Sequence variants of a minibinder against acetylserotonin O-methyltransferase

Target, acetylserotonin O-methyltransferase: NCKIFQYNFSCFHFCSKTLQRRKKEDFQMDHMVLLIISVCPGCTGALAKHFTSAYPECNVTIFDLPKVACTARQHFVNEADQRIRFHEGDFFKDPLPAADLYMLARILHDWTDERCIELLSRIYKACKPGGSVLLVEALLNEDGSGPLTVQLYSLNMLVQAEGRERTAAQYTTLLAGAGFTNIQHRLTGRLYDVVLGHKDEAK

Starting minibinder: MEPTPEKLQKMRDLLTPEGLEKFKKLIARLRGKYSPEQILAAYDEIIADKQEGYEAGELSQKEFDDWQFFKVHREAFKKILAQ

This is the structural model for those sequences.
């Protein structure tokens, strides 16, 4: 199990809250569609199984880069639980499947603000009215004082001229810039935290 | 598992005199807030945490490369302290 998976407790909380809100507003809703974007397919598969186990009406799509070895593994996972599907592609270039909740785990920290807004805007357009995006990232303290380990993670990326770690306020600004509203975050007390953003209902 | 050729080159570049001077500027803010001992301890914590993930088979290639790069960061910091 990867450490992102160990912190999925906060993901389940926000997912449950999103599902309860959507069910209240759409009596015809038969199932929730979750799209997970991550570069760690092994951890993502285990996470998907936890969601389908906890929420029987949840269908999970894993958005992943094409790999030959992964094709056989993807068929095995899908055969065991047909609610879990794989969608291969480049999340900056290829069409994103429609979903009720989009989860980005350790994605945005790799990119500049401009590229983050680009991706989040693509997700916003693909997102159903009333849907949501959930970010799983290591959050810096708002005053820039720490945590020291997260600051060293960010320095590692700056040395490579690739991305950075961000505060909750900075992720909120990125989400708002893409059109998301009602943005909330939760610190887990561990390395990874969560930020949730919403797309307004179509009324 | 081995770092990608691109990441290996970035690791080598960091330890050149030019790379160390750049790193010294980037870490200067942290040095104003934390002691050398605190910074080294934090590097050790990150490295140990990634070691644990590696032994559990949980690191992606990118995470593995970053883990090795943190070791190079620590070495670069020690070289700066010795100046």
């Amino acid at each position: 199990n990867c450490k992102i998976f160990q912190y999925n407790f906060s993901c389940f909380h926000f997912c449950s809250k999103t599902l309860q809100r959507r069910k209240k507003e759409d009596f015809q809703m038969d199932h929730m569609v979750l799209l997970i974007i991550s570069v760690c397919p092994g951890c993502t598969g285990a996470l998907a199984k936890h969601f389908t186990s906890a929420y029987p009406e949840c269908n999970v799509t894993i958005f992943d880069l094409p790999k030959v070895a992964c094709t056989a593994r993807q068929h095995f996972v899908n055969e065991a639980d047909q609610r879990i599907r794989f969608h291969e592609g480049d999340f900056f270039k290829d069409p994103l499947p429609a979903a009720d909740l989009y989860m980005l785990a350790r994605i945005l920290h790799d990119w500049t603000d401009e590229r983050c807004i680009e991706l989040l805007s693509r997700i916003y357009k693909a997102c159903k009215p009333g849907g949501s995006v959930l970010l799983v990232e290591a959050l810096l303290n708002e005053d820039g004082s720490g945590p020291l380990t997260v600051q060293l993670y960010s320095l590692n990326m700056l040395v490579q001229a690739e991305g950075r770690e961000r505060t909750a306020a900075q992720y909120t600004t990125l989400l708002a810039g893409a059109g998301f509203t009602n943005i909330q975050h939760r610190l887990t007390g561990r390395l990874y935290d969560v930020v949730l953003g919403h797309k307004d209902e179509a009324k | 598992m081995e770092p990608t050729p691109e990441k290996l080159q970035k690791m080598r570049d960091l330890l050149t005199p030019e790379g160390l001077e750049k790193f010294k500027k980037l870490i200067a803010r942290l040095r104003g807030k934390y002691s050398p001992e605190q910074i080294l301890a934090a590097y050790d914590e990150i490295i140990a945490d990634k070691q644990e993930g590696y032994e559990a088979g949980e690191l992606s290639q990118k995470e593995f490369d970053d883990w090795q790069f943190f070791k190079v960061h620590r070495e670069a910091f020690k070289k700066i302290l010795a100046q």

All structures and binding changes described here are computational predictions, not laboratory measurements.

(1) The first candidate carries K10L in helix 1. Binder K10 lies against target Q160, hydrogen-bonds to its backbone and forms a salt bridge with target E162. In the K10L variant, predicted recognition of the target is intact. The leucine only grazes target V159 and Q160, suggesting that the lysine's polar contacts are dispensable. The starting design remains the parent, the best design so far and the basis for further mutations.

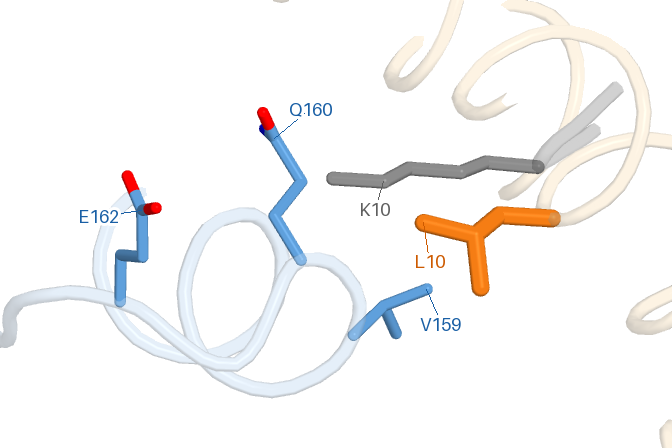
K10L with target V159, Q160 and E162, showing the old side chain in gray, the new one in orange and target residues in blue. Only one of the repeated predictions is pictured each time, with dashes for its possible hydrogen bonds; some don't hold up in repeat predictions, and the text doesn't count them.

(2) I27M/F70I alters binder I27 in helix 2, which touches target L155, and binder F70 in helix 4, which rests on target L152, Y153 and N156. If the binder takes on both mutations, engagement will likely be impaired. No reliable bound structure is obtained. Poorer hydrophobic fit is plausible, but neither mutation can be singled out.

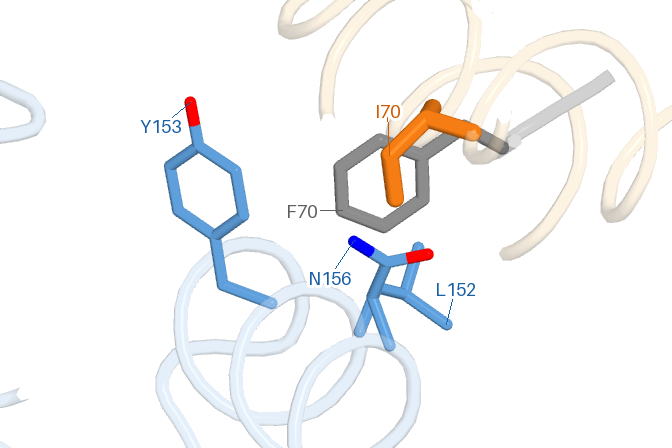
F70I with target L152, Y153 and N156.

(3) F70Y adds a hydroxyl to the binder ring that meets target L152, Y153 and N156. This candidate is predicted to bind more loosely than the parent. Its placement on the target is uncertain, but the hydroxyl may be hard to accommodate against this largely nonpolar patch.

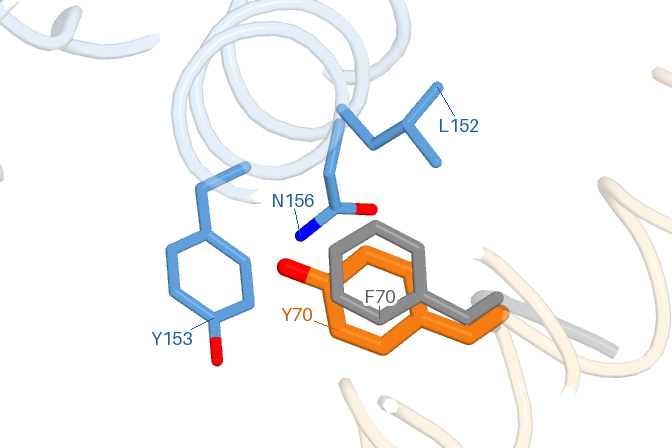
F70Y with target L152, Y153 and N156.

(4) H73D replaces a helix 4 histidine that contacts target L155, N156 and V159 and hydrogen-bonds to N156. With the parent as the baseline, H73D raises predicted affinity. The aspartate touches only target N156, while binder K50 gains contact with target Y153. The reduced local contact does not explain the gain, although a smaller side chain might let the helices settle differently. H73D is carried forward.

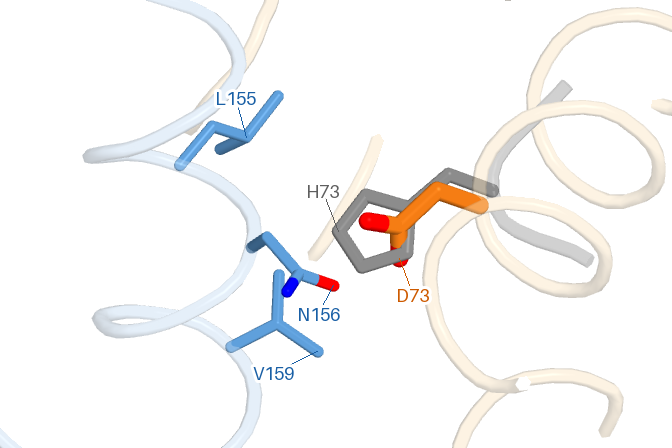
H73D with target L155, N156 and V159.

(5) K50G removes the helix 3 side chain that now leans on target Y153. In this variant, computed recognition is poorer. The glycine scarcely reaches target I4. Salt bridges from binder D49 and K62 to target K3 and D110, respectively, disappear, as does the packing of binder K7 against target Q160. Lost side-chain contact and glycine's low helix propensity may both contribute.

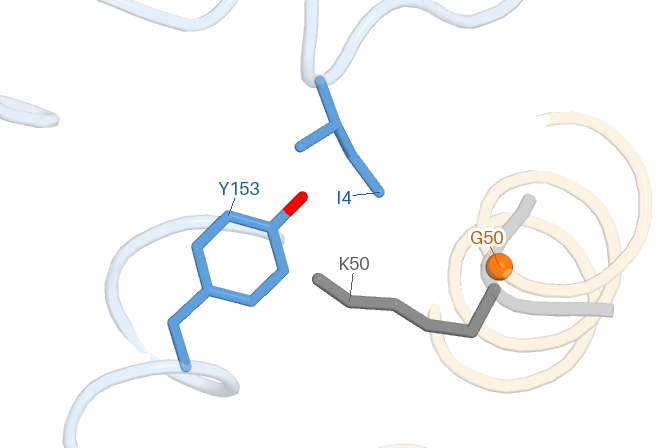
K50G with target I4 and Y153.

(6) F23W/F70I enlarges binder F23 in helix 2, which contacts target L155 and V159, and removes the binder ring facing target L152, Y153 and N156. With this pair, engagement will likely be severely impaired. The complex cannot be modelled with confidence. Reshaping both phenylalanines may spoil the fit against the target helix, though their separate effects are unresolved.

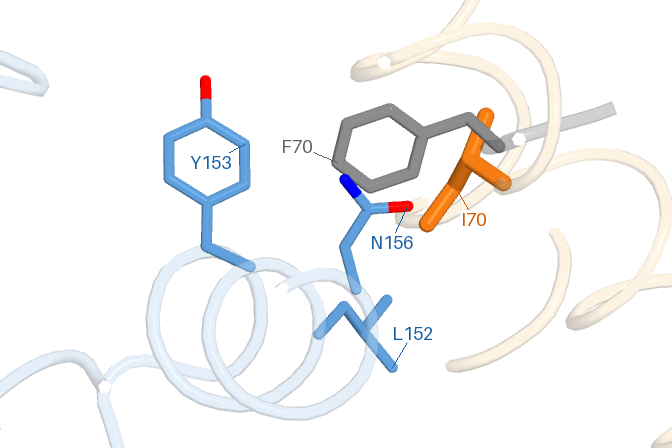
F70I, from F23W/F70I, with target L152, Y153 and N156.

(7) G57N changes a binder loop glycine that has no persistent contact with the target. The candidate is expected to bind much like the parent. The asparagine also stays clear of the target, which probably accounts for the tolerance. The mutation is not retained.

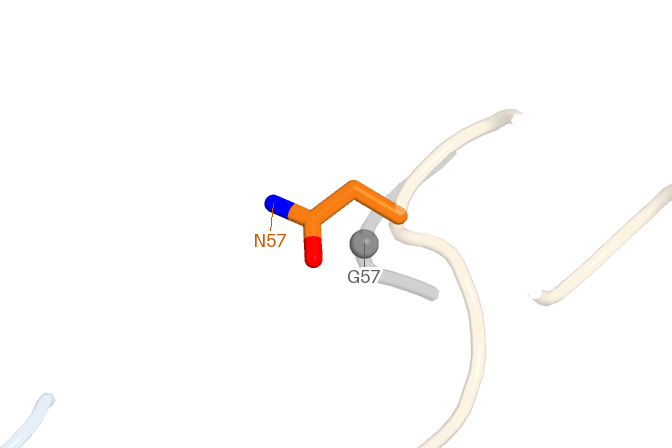
G57N, with no target residue near enough to be drawn.

(8) F23W/F69Y alters binder F23, beside target L155 and V159, and binder F69 in helix 4, which lies across target N156, V159 and Q160. Relative to the parent, the pair sharply lowers predicted affinity. The tryptophan keeps the same partners, the tyrosine retains only V159, and binder K7 loses a salt bridge to target E162. Added bulk or polarity could be responsible, but the effect cannot be assigned to either site.

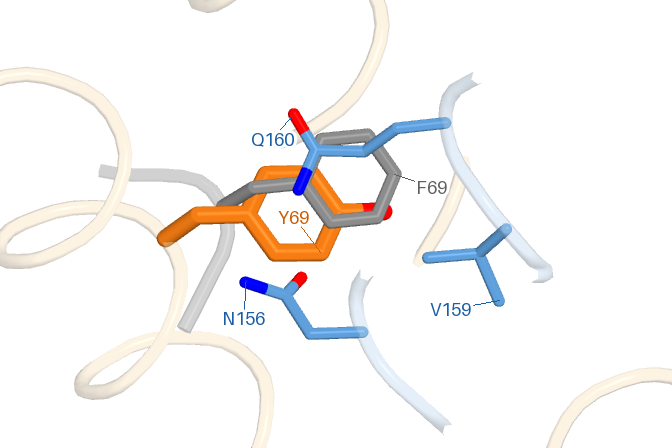
F69Y with target N156, V159 and Q160.

(9) D73P replaces the binder aspartate adjoining target N156. In the D73P variant, predicted recognition is far poorer, and no dependable binding arrangement emerges. Proline lacks the backbone amide hydrogen used in helical hydrogen bonding, so it probably distorts helix 4. Small size alone does not appear sufficient here.

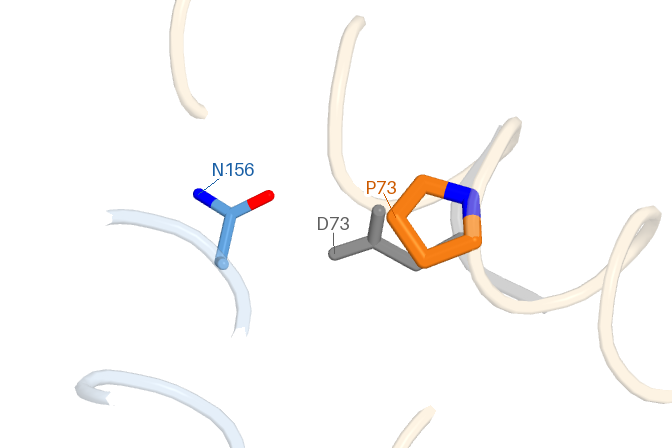
D73P with target N156.

(10) E58L replaces a binder loop glutamate that only brushes target N1, C2 and C40. If the binder takes on E58L, engagement will likely be enhanced. The leucine settles against target C2, although binder D49 loses its salt bridge to target K3. A nonpolar side chain may suit this cysteine-bearing surface better than a carboxylate, which is costly to remove from water. E58L joins H73D in the parent.

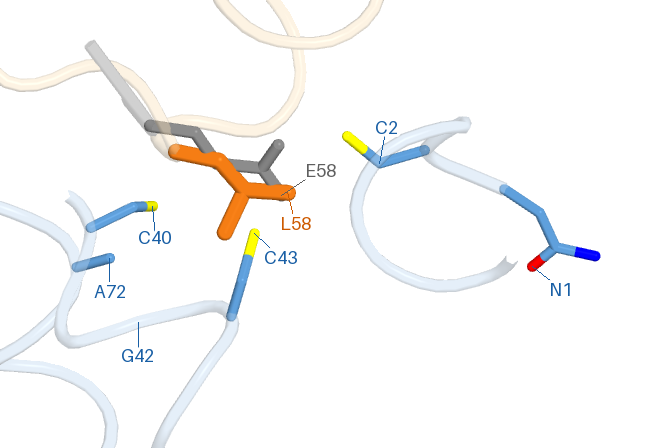
E58L with nearby target residues, including N1, C2 and C40.

(11) L26I changes a helix 2 leucine that contacts target L155, L158 and V159. The candidate is predicted to bind more loosely. Isoleucine keeps L155 and L158 but no longer reaches V159. Because the two side chains are equal in size and similarly hydrophobic, branching nearer the backbone is the likely cause.

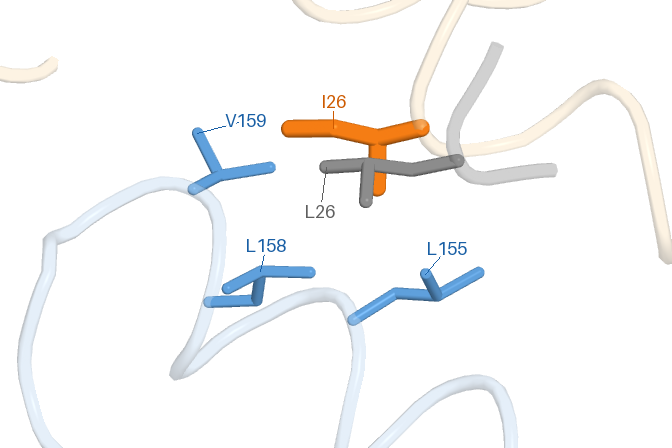
L26I with target L155, L158 and V159.

(12) E63L replaces a helix 4 glutamate in marginal contact with target V39 and C40. The mutation keeps computed affinity at about the parent's level. The leucine rests against target C40, but this contact apparently adds little, and the parent is unchanged.

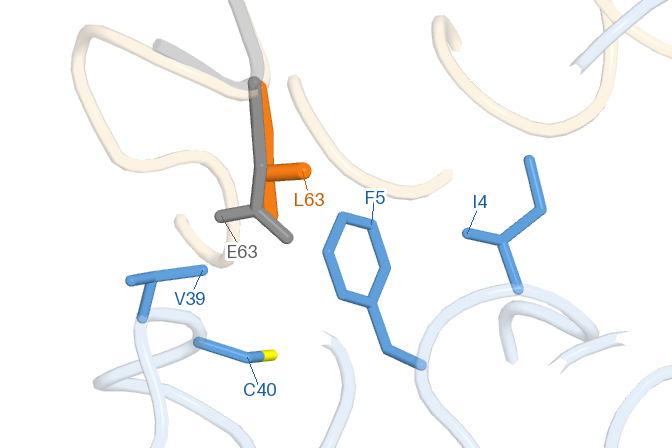
E63L with target I4, F5, V39 and C40.

(13) D49Q/F69Y alters binder D49 in helix 3, which touches target K3, and binder F69, which spans target N156, V159 and Q160. In this variant, predicted recognition is much poorer. The glutamine only skims target K3 and Y153, and the tyrosine retains only Q160. Binder K7 loses its hold on target Q160 and E162, while binder E63 gains contact with target C40 and binder D66 a hydrogen bond to Q160. Both candidates containing F69Y fare badly and show reduced ring contact, which casts suspicion on the hydroxyl without isolating it.

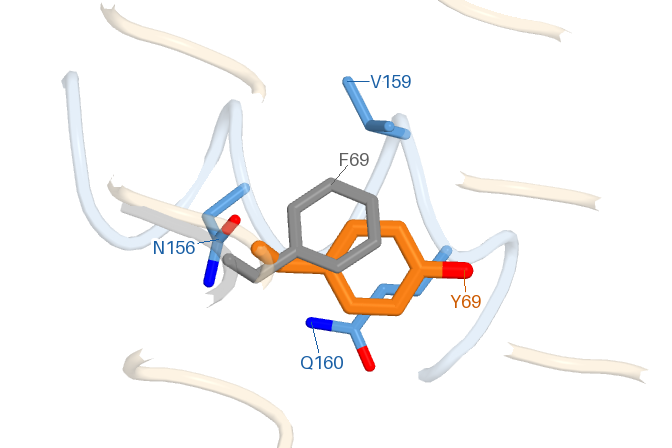
F69Y, from D49Q/F69Y, with target N156, V159 and Q160.

(14) K33Q/K50Y replaces binder K33 in helix 2, which hardly reaches target S145, and binder K50, which lies against target Y153. With both mutations, engagement will likely be enhanced. The glutamine contacts target S145 and hydrogen-bonds to its backbone and to target Q151. The tyrosine meets target I4, and neighbouring binder D49 gains contact with target C2 and a hydrogen bond to the I4 backbone. Packing is lost between binder K7, L14 and L30 and target Q160, V159 and L148, respectively. The new interactions presumably outweigh these losses, although neither mutation can be credited alone. Both are carried forward.

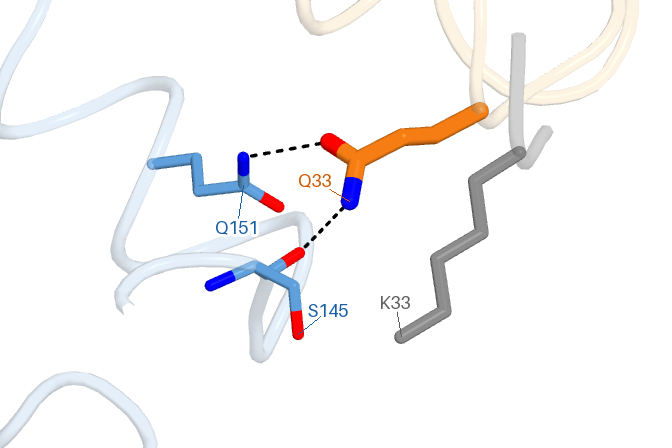
K33Q with target S145 and Q151.

(15) R29H replaces a helix 2 arginine that hydrogen-bonds to the backbone of target D143 and touches target G144. The candidate is predicted to bind about as well as the parent. The histidine makes only glancing contact with target Q151, and binder Q33 releases target S145, while binder L30 regains target L148. The recovered packing may offset the lost loop contacts, or those contacts may matter little. R29H is not retained.

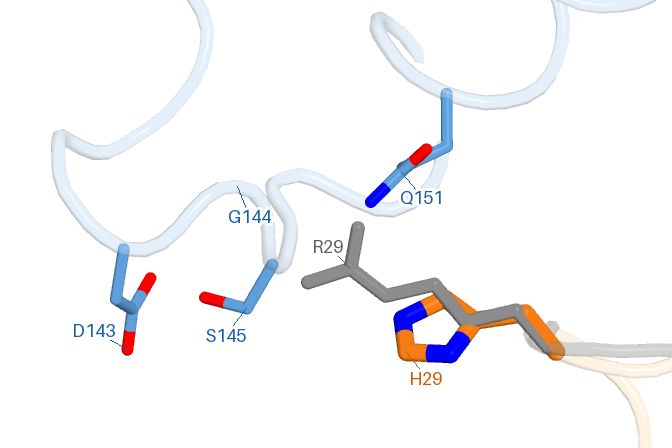
R29H with target D143, G144, S145 and Q151.

The best design overall is candidate 14, which carries K33Q/K50Y/E58L/H73D. It ranks far above the start in predicted binding, and its interface is modelled with confidence.

Final sequence: MEPTPEKLQKMRDLLTPEGLEKFKKLIARLRGQYSPEQILAAYDEIIADYQEGYEAGLLSQKEFDDWQFFKVDREAFKKILAQ

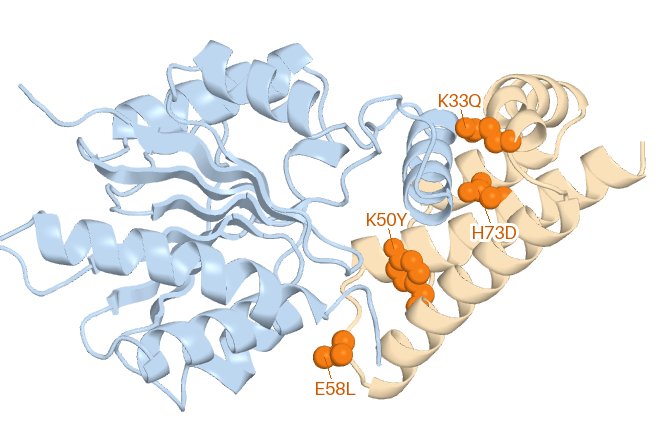
The final complex, with the target in pale blue, the binder in pale orange and side chains that differ from the start as orange spheres.

The predictions favor a binder that covers the target's helical surface from L148 to Q160 with closely fitted hydrophobic side chains. Binder F23, L26 and I27 gather around target L155, binder Y34, A42, Y43 and I46 cover target L148 to Y153, and binder F69 and F70 flank target N156. Single mutations support leucine over isoleucine at 26 and phenylalanine over tyrosine at 70. The case for phenylalanine at 23 and 69 rests only on paired mutations. At 73, aspartate is preferred to histidine or proline.

Around this core, the predictions favor leucine at binder position 58, facing the target's N-terminal segment (F5 in the final model), and the combination of a hydrogen-bonding glutamine at 33 with a tyrosine at 50. Binder positions 10, 29, 57 and 63 tolerate the replacements tried, without gain. The changes to avoid, by these predictions, are glycine at 50 and proline at 73 in the contacting helices, and altered branching, bulk or polarity in the hydrophobic core, even where the substitution looks conservative.